Q: The target is a type II toxin-antitoxin system PemK/MazF family toxin from Planctomycetia: MKLQRGDVVFLRFPFSDGTGSKVRPAVVVQSDRDNQRLESTIVVSITGNTRLVGKEPGHILVDVNTPEGKAAGLRFTSAVNTHGLFTLHTKLIEEHVGQLSPRLMAAVDATSKSGFVSEKTGK

The starting nanobody, numbered sequentially, is: QVQLQESGGGLVQAGDSLRLSCTTSGSISNFNNMGWFRQAPGEEREFGASISYLGYTSYADSVKGRFTISRDNAKNTVYLQMNSLKAEDTAVYYCAAEDEDSDGGEYGMDYWGQGTQVTVSS

In silico complex, binder last:
Amino acid sequence: MKLQRGDVVFLRFPFSDGTGSKVRPAVVVQSDRDNQRLESTIVVSITGNTRLVGKEPGHILVDVNTPEGKAAGLRFTSAVNTHGLFTLHTKLIEEHVGQLSPRLMAAVDATSKSGFVSEKTGK
Amino acid sequence: QVQLQESGGGLVQAGDSLRLSCTTSGSISNFNNMGWFRQAPGEEREFGASISYLGYTSYADSVKGRFTISRDNAKNTVYLQMNSLKAEDTAVYYCAAEDEDSDGGEYGMDYWGQGTQVTVSS
């Protein structure tokens, strides 16, 4: 799987009762070097719940009515939830749909620093 | 149990306008997103328009500028105003809603209406 930091992806999780699956949007925040050598990646969740935008600094608006929001590949205006950080096996990634702009990625980095498991200076 | 009920479909002429309504049995403020999808015969269901809890709207390119989604929270109703209708707008139109506990967006629509037929004759 060729993943890049800033990629917007959809994740497919089976329901525990076996009746189907859920698809969840997320953005890849693991370094490109680690994405090329590991079978796991680190993502932050994207939610359709925009209620906390402007109220919580960790909720970053992705407005699909803007060019950078369209580049993210989402159809609904959404929020990156930087507190929803987790590691997963790349086999759960169903689809790559777009990429966050450098501006949006900088906002993600600024608000999710304490939750970054792959935040290394290369040392 | 949340129920969505569409109304306002029918047969119209090309160039006409039509307004669809979707009422919910619960409070509309309990949904992260509501929207309209459509499915023509032999085609996959496609996104038409959406409106978020905060009022952000989104439209498919094929309907942008002709369709307008809006809502009335007091009436628990979402509307789709369809102007300058074309034969290719012929489809079953579905109302859908994403529950407030869902994070899936367009892929996590939890509730679907039965659909209403819109037929545009040339």
């Amino acid at each position: 799987m060729k993943l890049q930091r800033g990629d917007v992806v959809f994740l497919r999780f089976p329901f525990s009762d076996g009746t189907g699956s859920k698809v969840r949007p997320a953005v890849v925040v693991q370094s490109d070097r680690d994405n090329q050598r590991l079978e796991s990646t680190i993502v932050v969740s994207i939610t359709g719940n925009t209620r906390l935008v402007g109220k919580e600094p960790g909720h970053i608006l992705v407005d699909v009515n803007t060019p950078e929001g369209k580049a993210a590949g989402l159809r609904f205006t959404s929020a990156v939830n930087t507190h929803g950080l987790f590691t997963l096996h790349t086999k759960l990634i169903e689809e790559h749909v777009g990429q966050l702009s450098p501006r949006l990625m900088a906002a993600v980095d600024a608000t999710s620093k304490s939750g970054f498991v792959s935040e290394k200076t290369g040392k | 149990q949340v129920q969505l009920q569409e109304s306002g479909g029918g047969l119209v002429q090309a160039g006409d306008s039509l307004r669809l309504s979707c009422t919910t049995s619960g409070s509309i403020s309990n949904f992260n997103n509501m929207g309209w999808f459509r499915q023509a015969p032999g085609e996959e269901r496609e996104f038409g328009a959406s409106i978020s809890y905060l009022g952000y709207t989104s439209y498919a390119d094929s309907v942008k500028g002709r369709f307008t989604i809006s809502r009335d929270n007091a009436k628990n109703t979402v509307y789709l105003q369809m102007n300058s209708l074309k034969a290719e707008d012929t489809a079953v139109y579905y109302c859908a809603a994403e529950d407030e506990d869902s994070d899936g967006g367009e892929y996590g629509m939890d509730y679907w209406g039965q659909g209403t037929q819109v037929t545009v004759s040339s």

A: All structures and outcomes here come from computation, not measurement.

Q: The first trial makes Gly105Thr and Glu106Tyr in the binder's CDR3. What is the predicted effect on binding?

A: Negligible. Glu106 forms a salt bridge with target Arg75 and packs on Phe76. Tyrosine gives up both but lies against Arg75 and Phe10, perhaps an even trade. Position 105 stays peripheral, and the starting design remains the baseline.

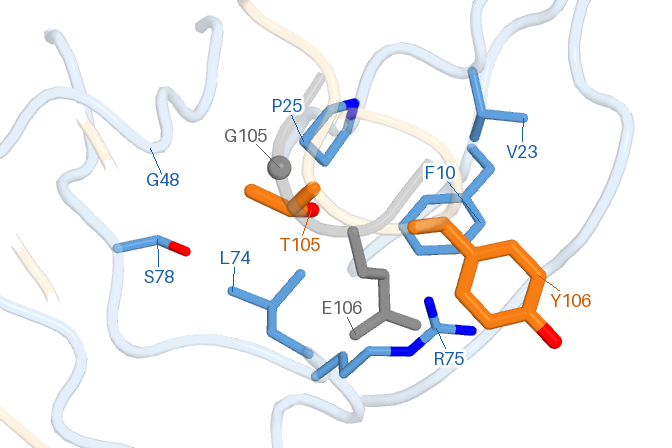
Glu106Tyr and Gly105Thr near target Phe10, Val23 and Arg75, with old side chains gray, new ones orange and target residues blue. Dashes in these pictures mark polar contacts in a single prediction; the text follows the consensus of the predictions, so the two can differ.

Q: What happens to binding with Asn30Glu in CDR1 and Ser50Asn in CDR2?

A: It likely goes up, and this becomes the baseline. The contacts don't show why: position 30 still only grazes target Arg51, and position 50 still rests on Phe76.

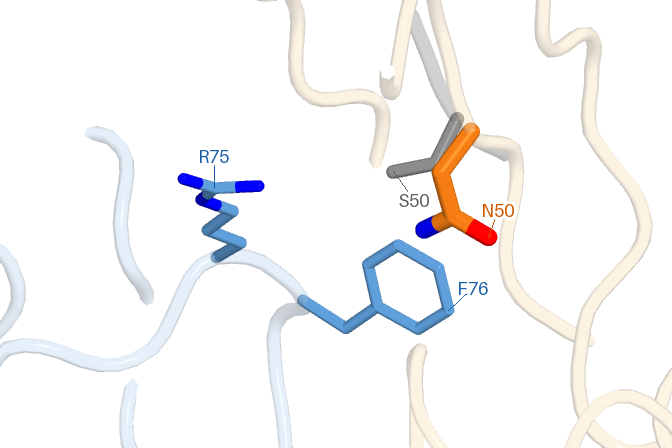
Ser50Asn beside target Arg75 and Phe76.

Q: Is binding enhanced by Phe31Leu in CDR1 with Asn50Gly?

A: No, it is predicted to be greatly diminished. Leu31 keeps the backbone hydrogen bond to target Arg51, but Gly50 hardly reaches Phe76, and binder Glu106 loses that ring too. Leaving Phe76 less covered may be the cost, though the mutations aren't separated.

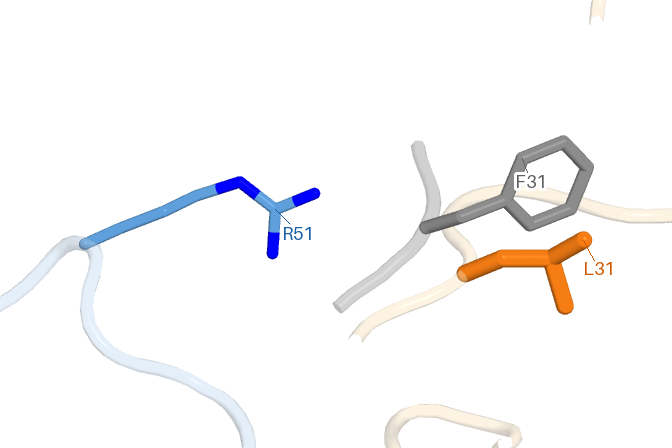
Phe31Leu beside target Arg51.

Q: Claim: Asn33Arg in CDR1 with Asp103His in CDR3 beats the baseline. Agree?

A: Disagree; predicted binding is far worse, with no reliable placement on the target. Asn33 normally hydrogen-bonds to the target's Gly48 backbone and packs on Phe76, while Asp103 bonds to Thr47 beside Arg24. Adding bulk and removing negative charge could both suit this basic surface poorly.

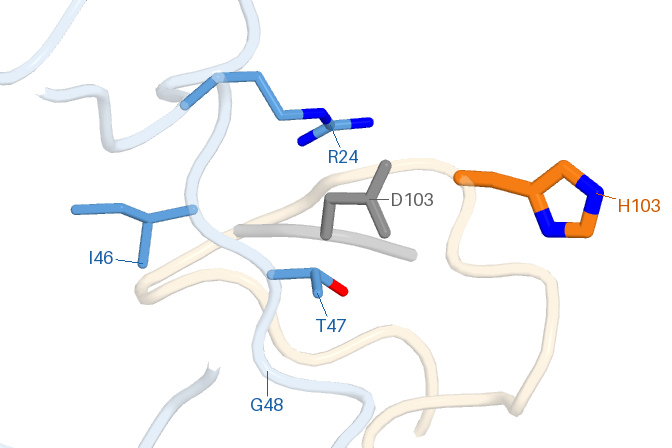
Asp103His, laid onto the baseline pose, near target Arg24 and Thr47.

Q: How would you sum up Asn50Ser with Tyr53Arg in CDR2?

A: A steep predicted decline, again without a dependable binding mode. In the baseline, Asn50 contacts target Phe76 and Tyr53 leans on Arg51. An arginine facing Arg51 might be repelled, but the return to Ser50 may also contribute.

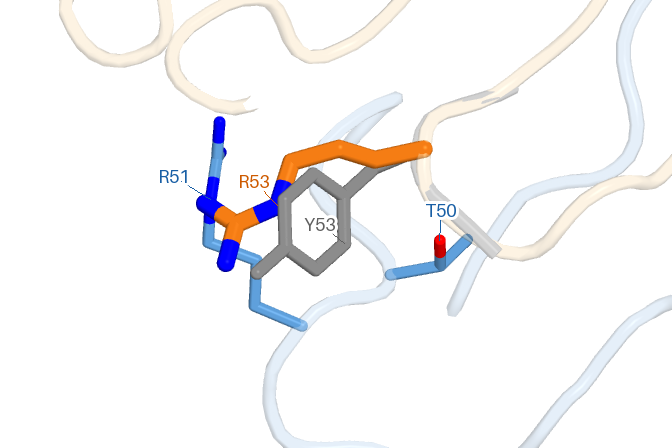
Tyr53Arg, laid onto the baseline pose, near target Thr50 and Arg51.

Q: What do Leu54Thr in CDR2 and Gly108Ser in CDR3 do to binding?

A: It likely rises, and both are carried forward. Leucine only packs on target Thr50; threonine also hydrogen-bonds to it and reaches Arg51, plausibly a better polar match. Ser108 brushes Lys22, where glycine has no lasting contact. The gain comes despite binder Tyr56 leaving Asp63 and binder Glu100 losing a salt bridge to Arg51.

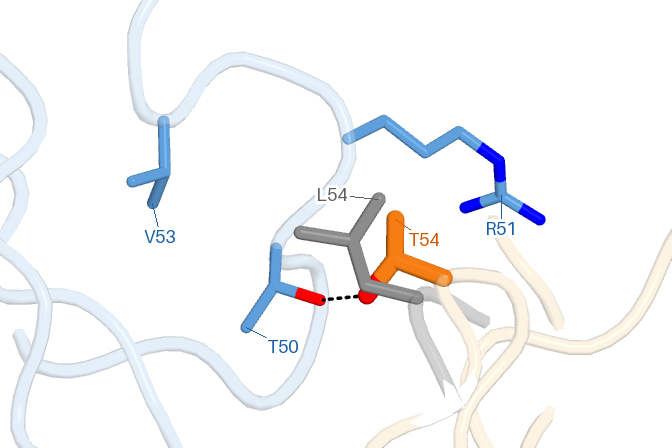
Leu54Thr beside target Thr50 and Arg51.

Q: Do Tyr56Gly in CDR2 and Gly104Ile in CDR3 enhance binding?

A: No, it is expected to fall sharply. Tyr56 spans target Thr50, Leu61 and Thr77, and glycine leaves that patch bare. Binder Asn33 and Thr54 also lose their hydrogen bonds, suggesting the ring steadies nearby contacts. Ile104 meets target Lys22 and binder Glu100 gains a backbone bond to Asn49, evidently too little to compensate.

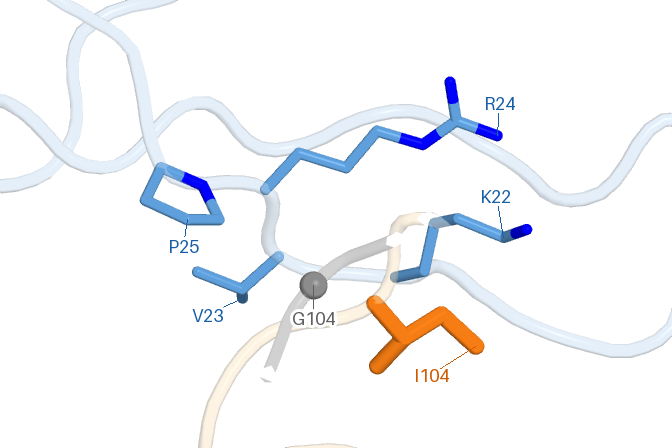
Gly104Ile near target Lys22, Val23, Arg24 and Pro25.

Q: Claim: Asn32Val in CDR1 with Gly104Met makes a better binder. Agree?

A: Disagree; it is modelled as worse. Valine keeps target Asn49 but loses Gly48 and cannot make asparagine's side-chain hydrogen bond to Arg51. Binder Phe31 loses its bond to Arg51 too. Met104 reaches target Arg24, while binder Tyr107 comes off Val23, so either mutation could be responsible.

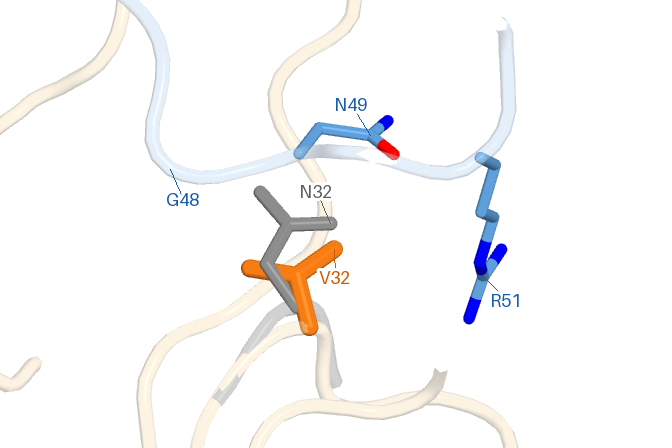
Asn32Val near target Gly48, Asn49 and Arg51.

Q: What is the predicted effect of Ser102Thr and Ser108Leu in CDR3?

A: Neutral, so the baseline stands. Position 102 loses a faint touch on target Thr47, while Leu108 settles against Lys22. That extra packing brings no evident net benefit.

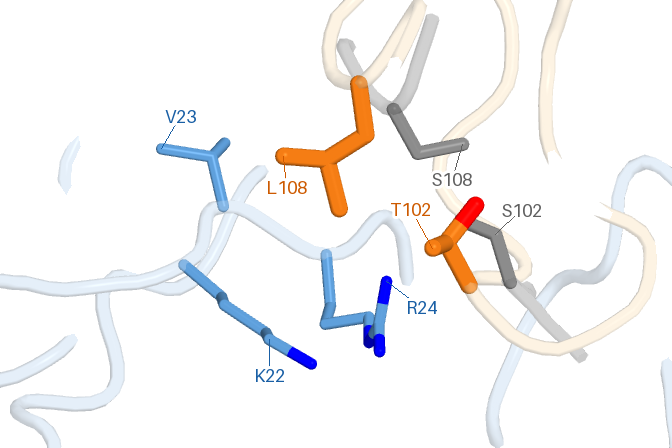
Ser108Leu and Ser102Thr near target Lys22, Val23 and Arg24.

Q: What happens with Ser29Arg in CDR1 and Tyr56Ser?

A: Binding likely goes down. Arg29 keeps the backbone bond to target Arg51, though it brings like charge nearby. Ser56 hydrogen-bonds to Thr77 but cannot cover Thr50 and Leu61. As with glycine here, binder Asn33 and Thr54 lose their hydrogen bonds.

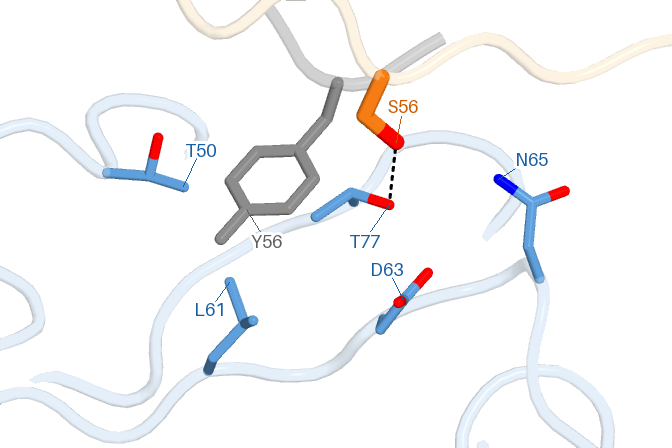
Tyr56Ser near target Thr50, Leu61 and Thr77.

Q: Is binding enhanced by Phe31Gly with Ser108Asn?

A: No, it is predicted to be much weaker. Asn108 packs on target Lys22 and bonds to the Val23 backbone, but binder positions 29, 31 and 32 all lose their hydrogen bonds to Arg51. Glycine may make CDR1 too flexible to hold that arginine.

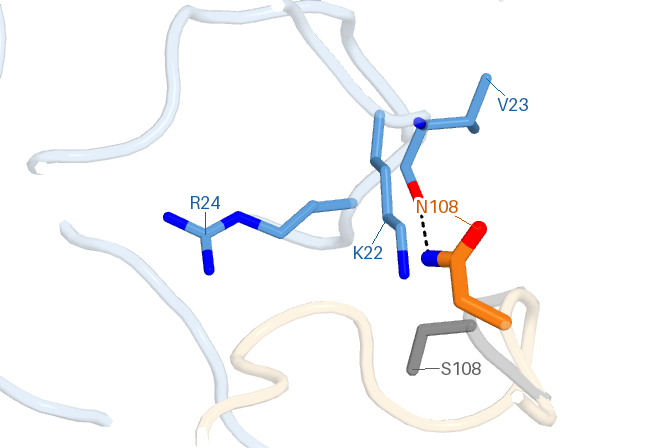
Ser108Asn beside target Lys22 and Val23.

Q: Claim: Tyr53Glu with Ser102Asn improves on the baseline. Agree?

A: Agree, it is predicted to bind better and becomes the baseline. Glu53 keeps tyrosine's packing on target Arg51 and adds a salt bridge. Position 102 trades its faint Thr47 contact for packing and a hydrogen bond with Lys22. Both suit basic partners, so either may help. In this design, binder Ser108 also bonds to the target's Val23 backbone.

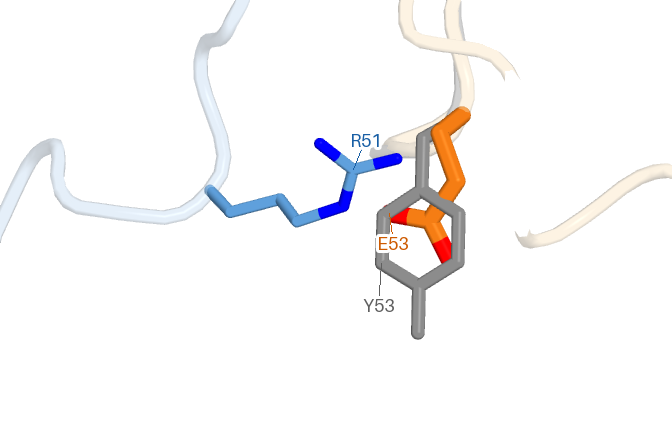
Tyr53Glu beside target Arg51.

Q: How would you sum up Asn50Ser with Ser108Gly?

A: A large predicted decline. Ser50 still touches target Phe76, but binder Asn33 no longer does. Gly108 loses the bond to target Val23, and binder Tyr107 slips off that residue. Both positions may therefore support their neighbors.

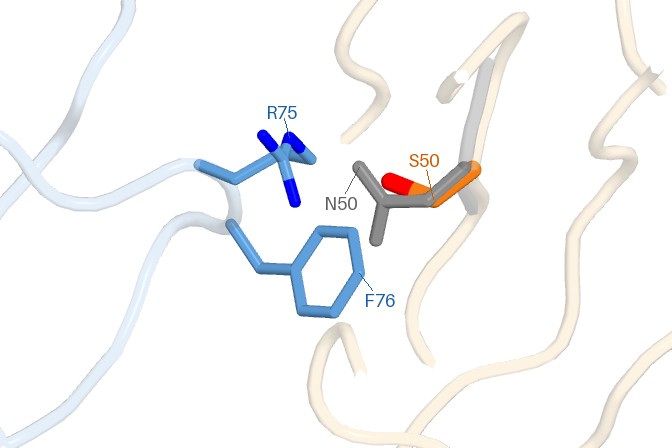
Asn50Ser beside target Arg75 and Phe76.

Q: What happens with Tyr56Val and Ser108Tyr?

A: Binding likely drops steeply, and the nanobody shifts position. Val56 retains only target Thr77. Tyr108 packs on Lys22 and Val23 without serine's hydrogen bond. Binder Thr54 and Asp103 lose their bonds to Thr50 and Thr47, perhaps a consequence of the shift.

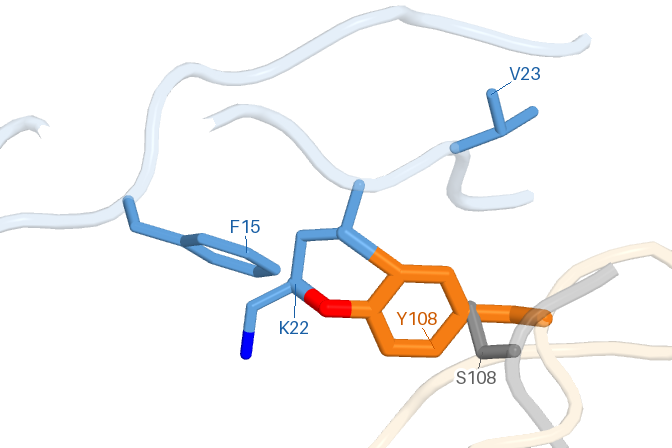
Ser108Tyr near target Phe15, Lys22 and Val23.

Q: Does Thr54Asn with Tyr56Val enhance binding?

A: No, the models have it greatly diminished. Asn54 loses the hydrogen bond and packing at target Thr50 and Arg51, so polarity alone seems insufficient. Val56 merely skims Asn65 and Thr77. Binder Asp110 gains a salt bridge to Lys22, but Asp103 loses its bond to Thr47.

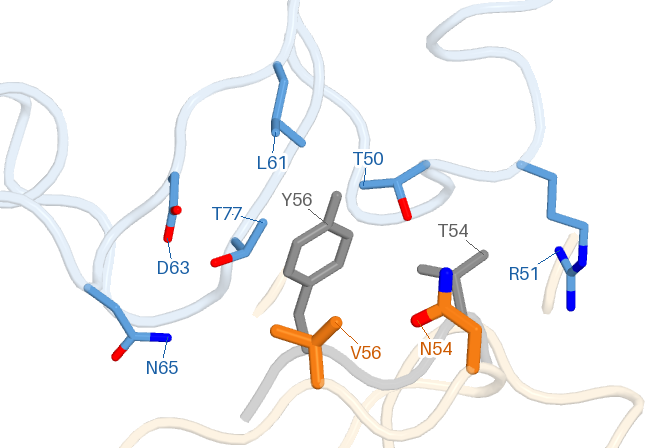
Tyr56Val and Thr54Asn near target Thr50, Arg51, Leu61 and Thr77.

Q: Claim: Asn33Ser with Ser58Val in CDR2 binds better. Agree?

A: Disagree; it is expected to bind far worse. Ser33 loses the bond to target Gly48 and scarcely meets Phe76, probably being too short. Val58 packs on Val64 but has no hydroxyl for the Arg75 backbone. Binder Asn102 and Ser108 lose their hydrogen bonds as well.

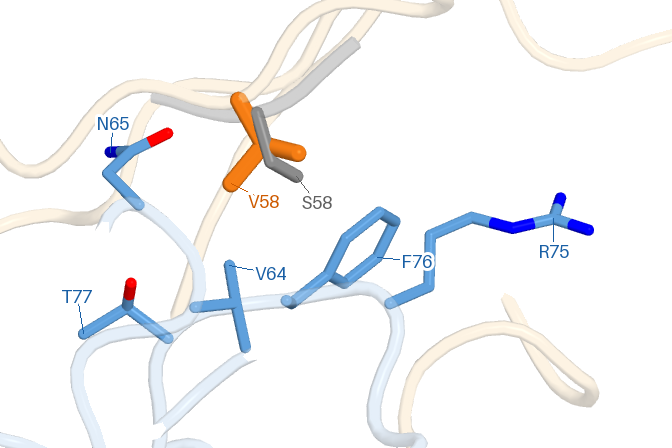
Ser58Val near target Val64, Arg75 and Phe76.

Q: And Asn50Arg with Ser108Val, in brief?

A: A severe predicted decline, with no trustworthy bound structure. Arginine may crowd target Phe76 and repel Arg75, while valine cannot offer serine's side-chain bond to Val23. Their shares can't be separated.

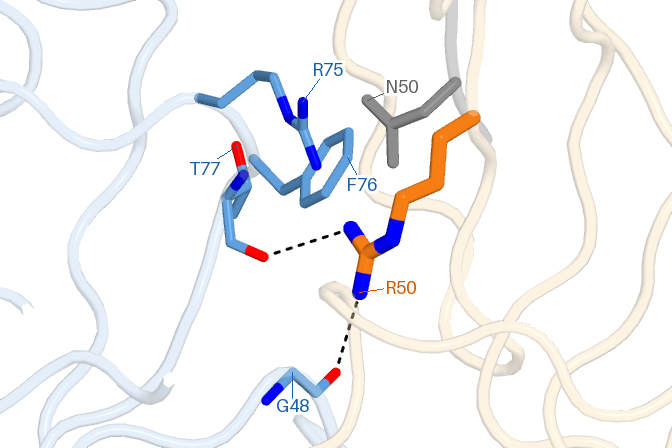
Asn50Arg, modelled near target Gly48, Arg75, Phe76 and Thr77.

Q: Which design is best overall?

A: The one carrying Asn30Glu, Ser50Asn, Tyr53Glu, Leu54Thr, Ser102Asn and Gly108Ser. It has a confidently modelled interface and is predicted to bind far better than the start: QVQLQESGGGLVQAGDSLRLSCTTSGSISEFNNMGWFRQAPGEEREFGANISETGYTSYADSVKGRFTISRDNAKNTVYLQMNSLKAEDTAVYYCAAEDEDNDGGEYSMDYWGQGTQVTVSS

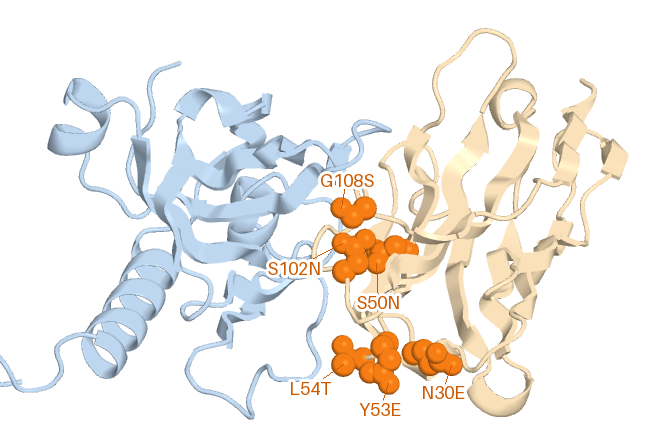
The final complex, with the target pale blue, the binder pale orange and side chains that differ from the start as orange spheres.

Q: What does this target want from a binder?

A: Mutations come in pairs, so single-position preferences are inferred. The predictions favor surrounding target Arg51 with the backbone of binder Ser29 and Phe31, the amide of Asn32 and the charge of Glu53. Target Phe76 is covered by binder Asn33, Phe47, Asn50, Glu106 and Met109.

In CDR2, they favor threonine at 54 for target Thr50, a broad tyrosine ring at 56 for Thr50, Leu61 and Thr77, and a hydroxyl at 58 for the Arg75 backbone. In CDR3, they favor Asn102 for target Lys22, acidic Asp103 for Arg24 and Thr47, aromatic Tyr107 for Phe10 and Val23, and Ser108 for the Val23 backbone. Positions 105 and 106 appear more tolerant.

They disfavor adding arginine against this basic surface, shrinking Phe31 or Tyr56, replacing Asn33 or Asn50, and trading established hydrogen bonds for hydrophobic bulk.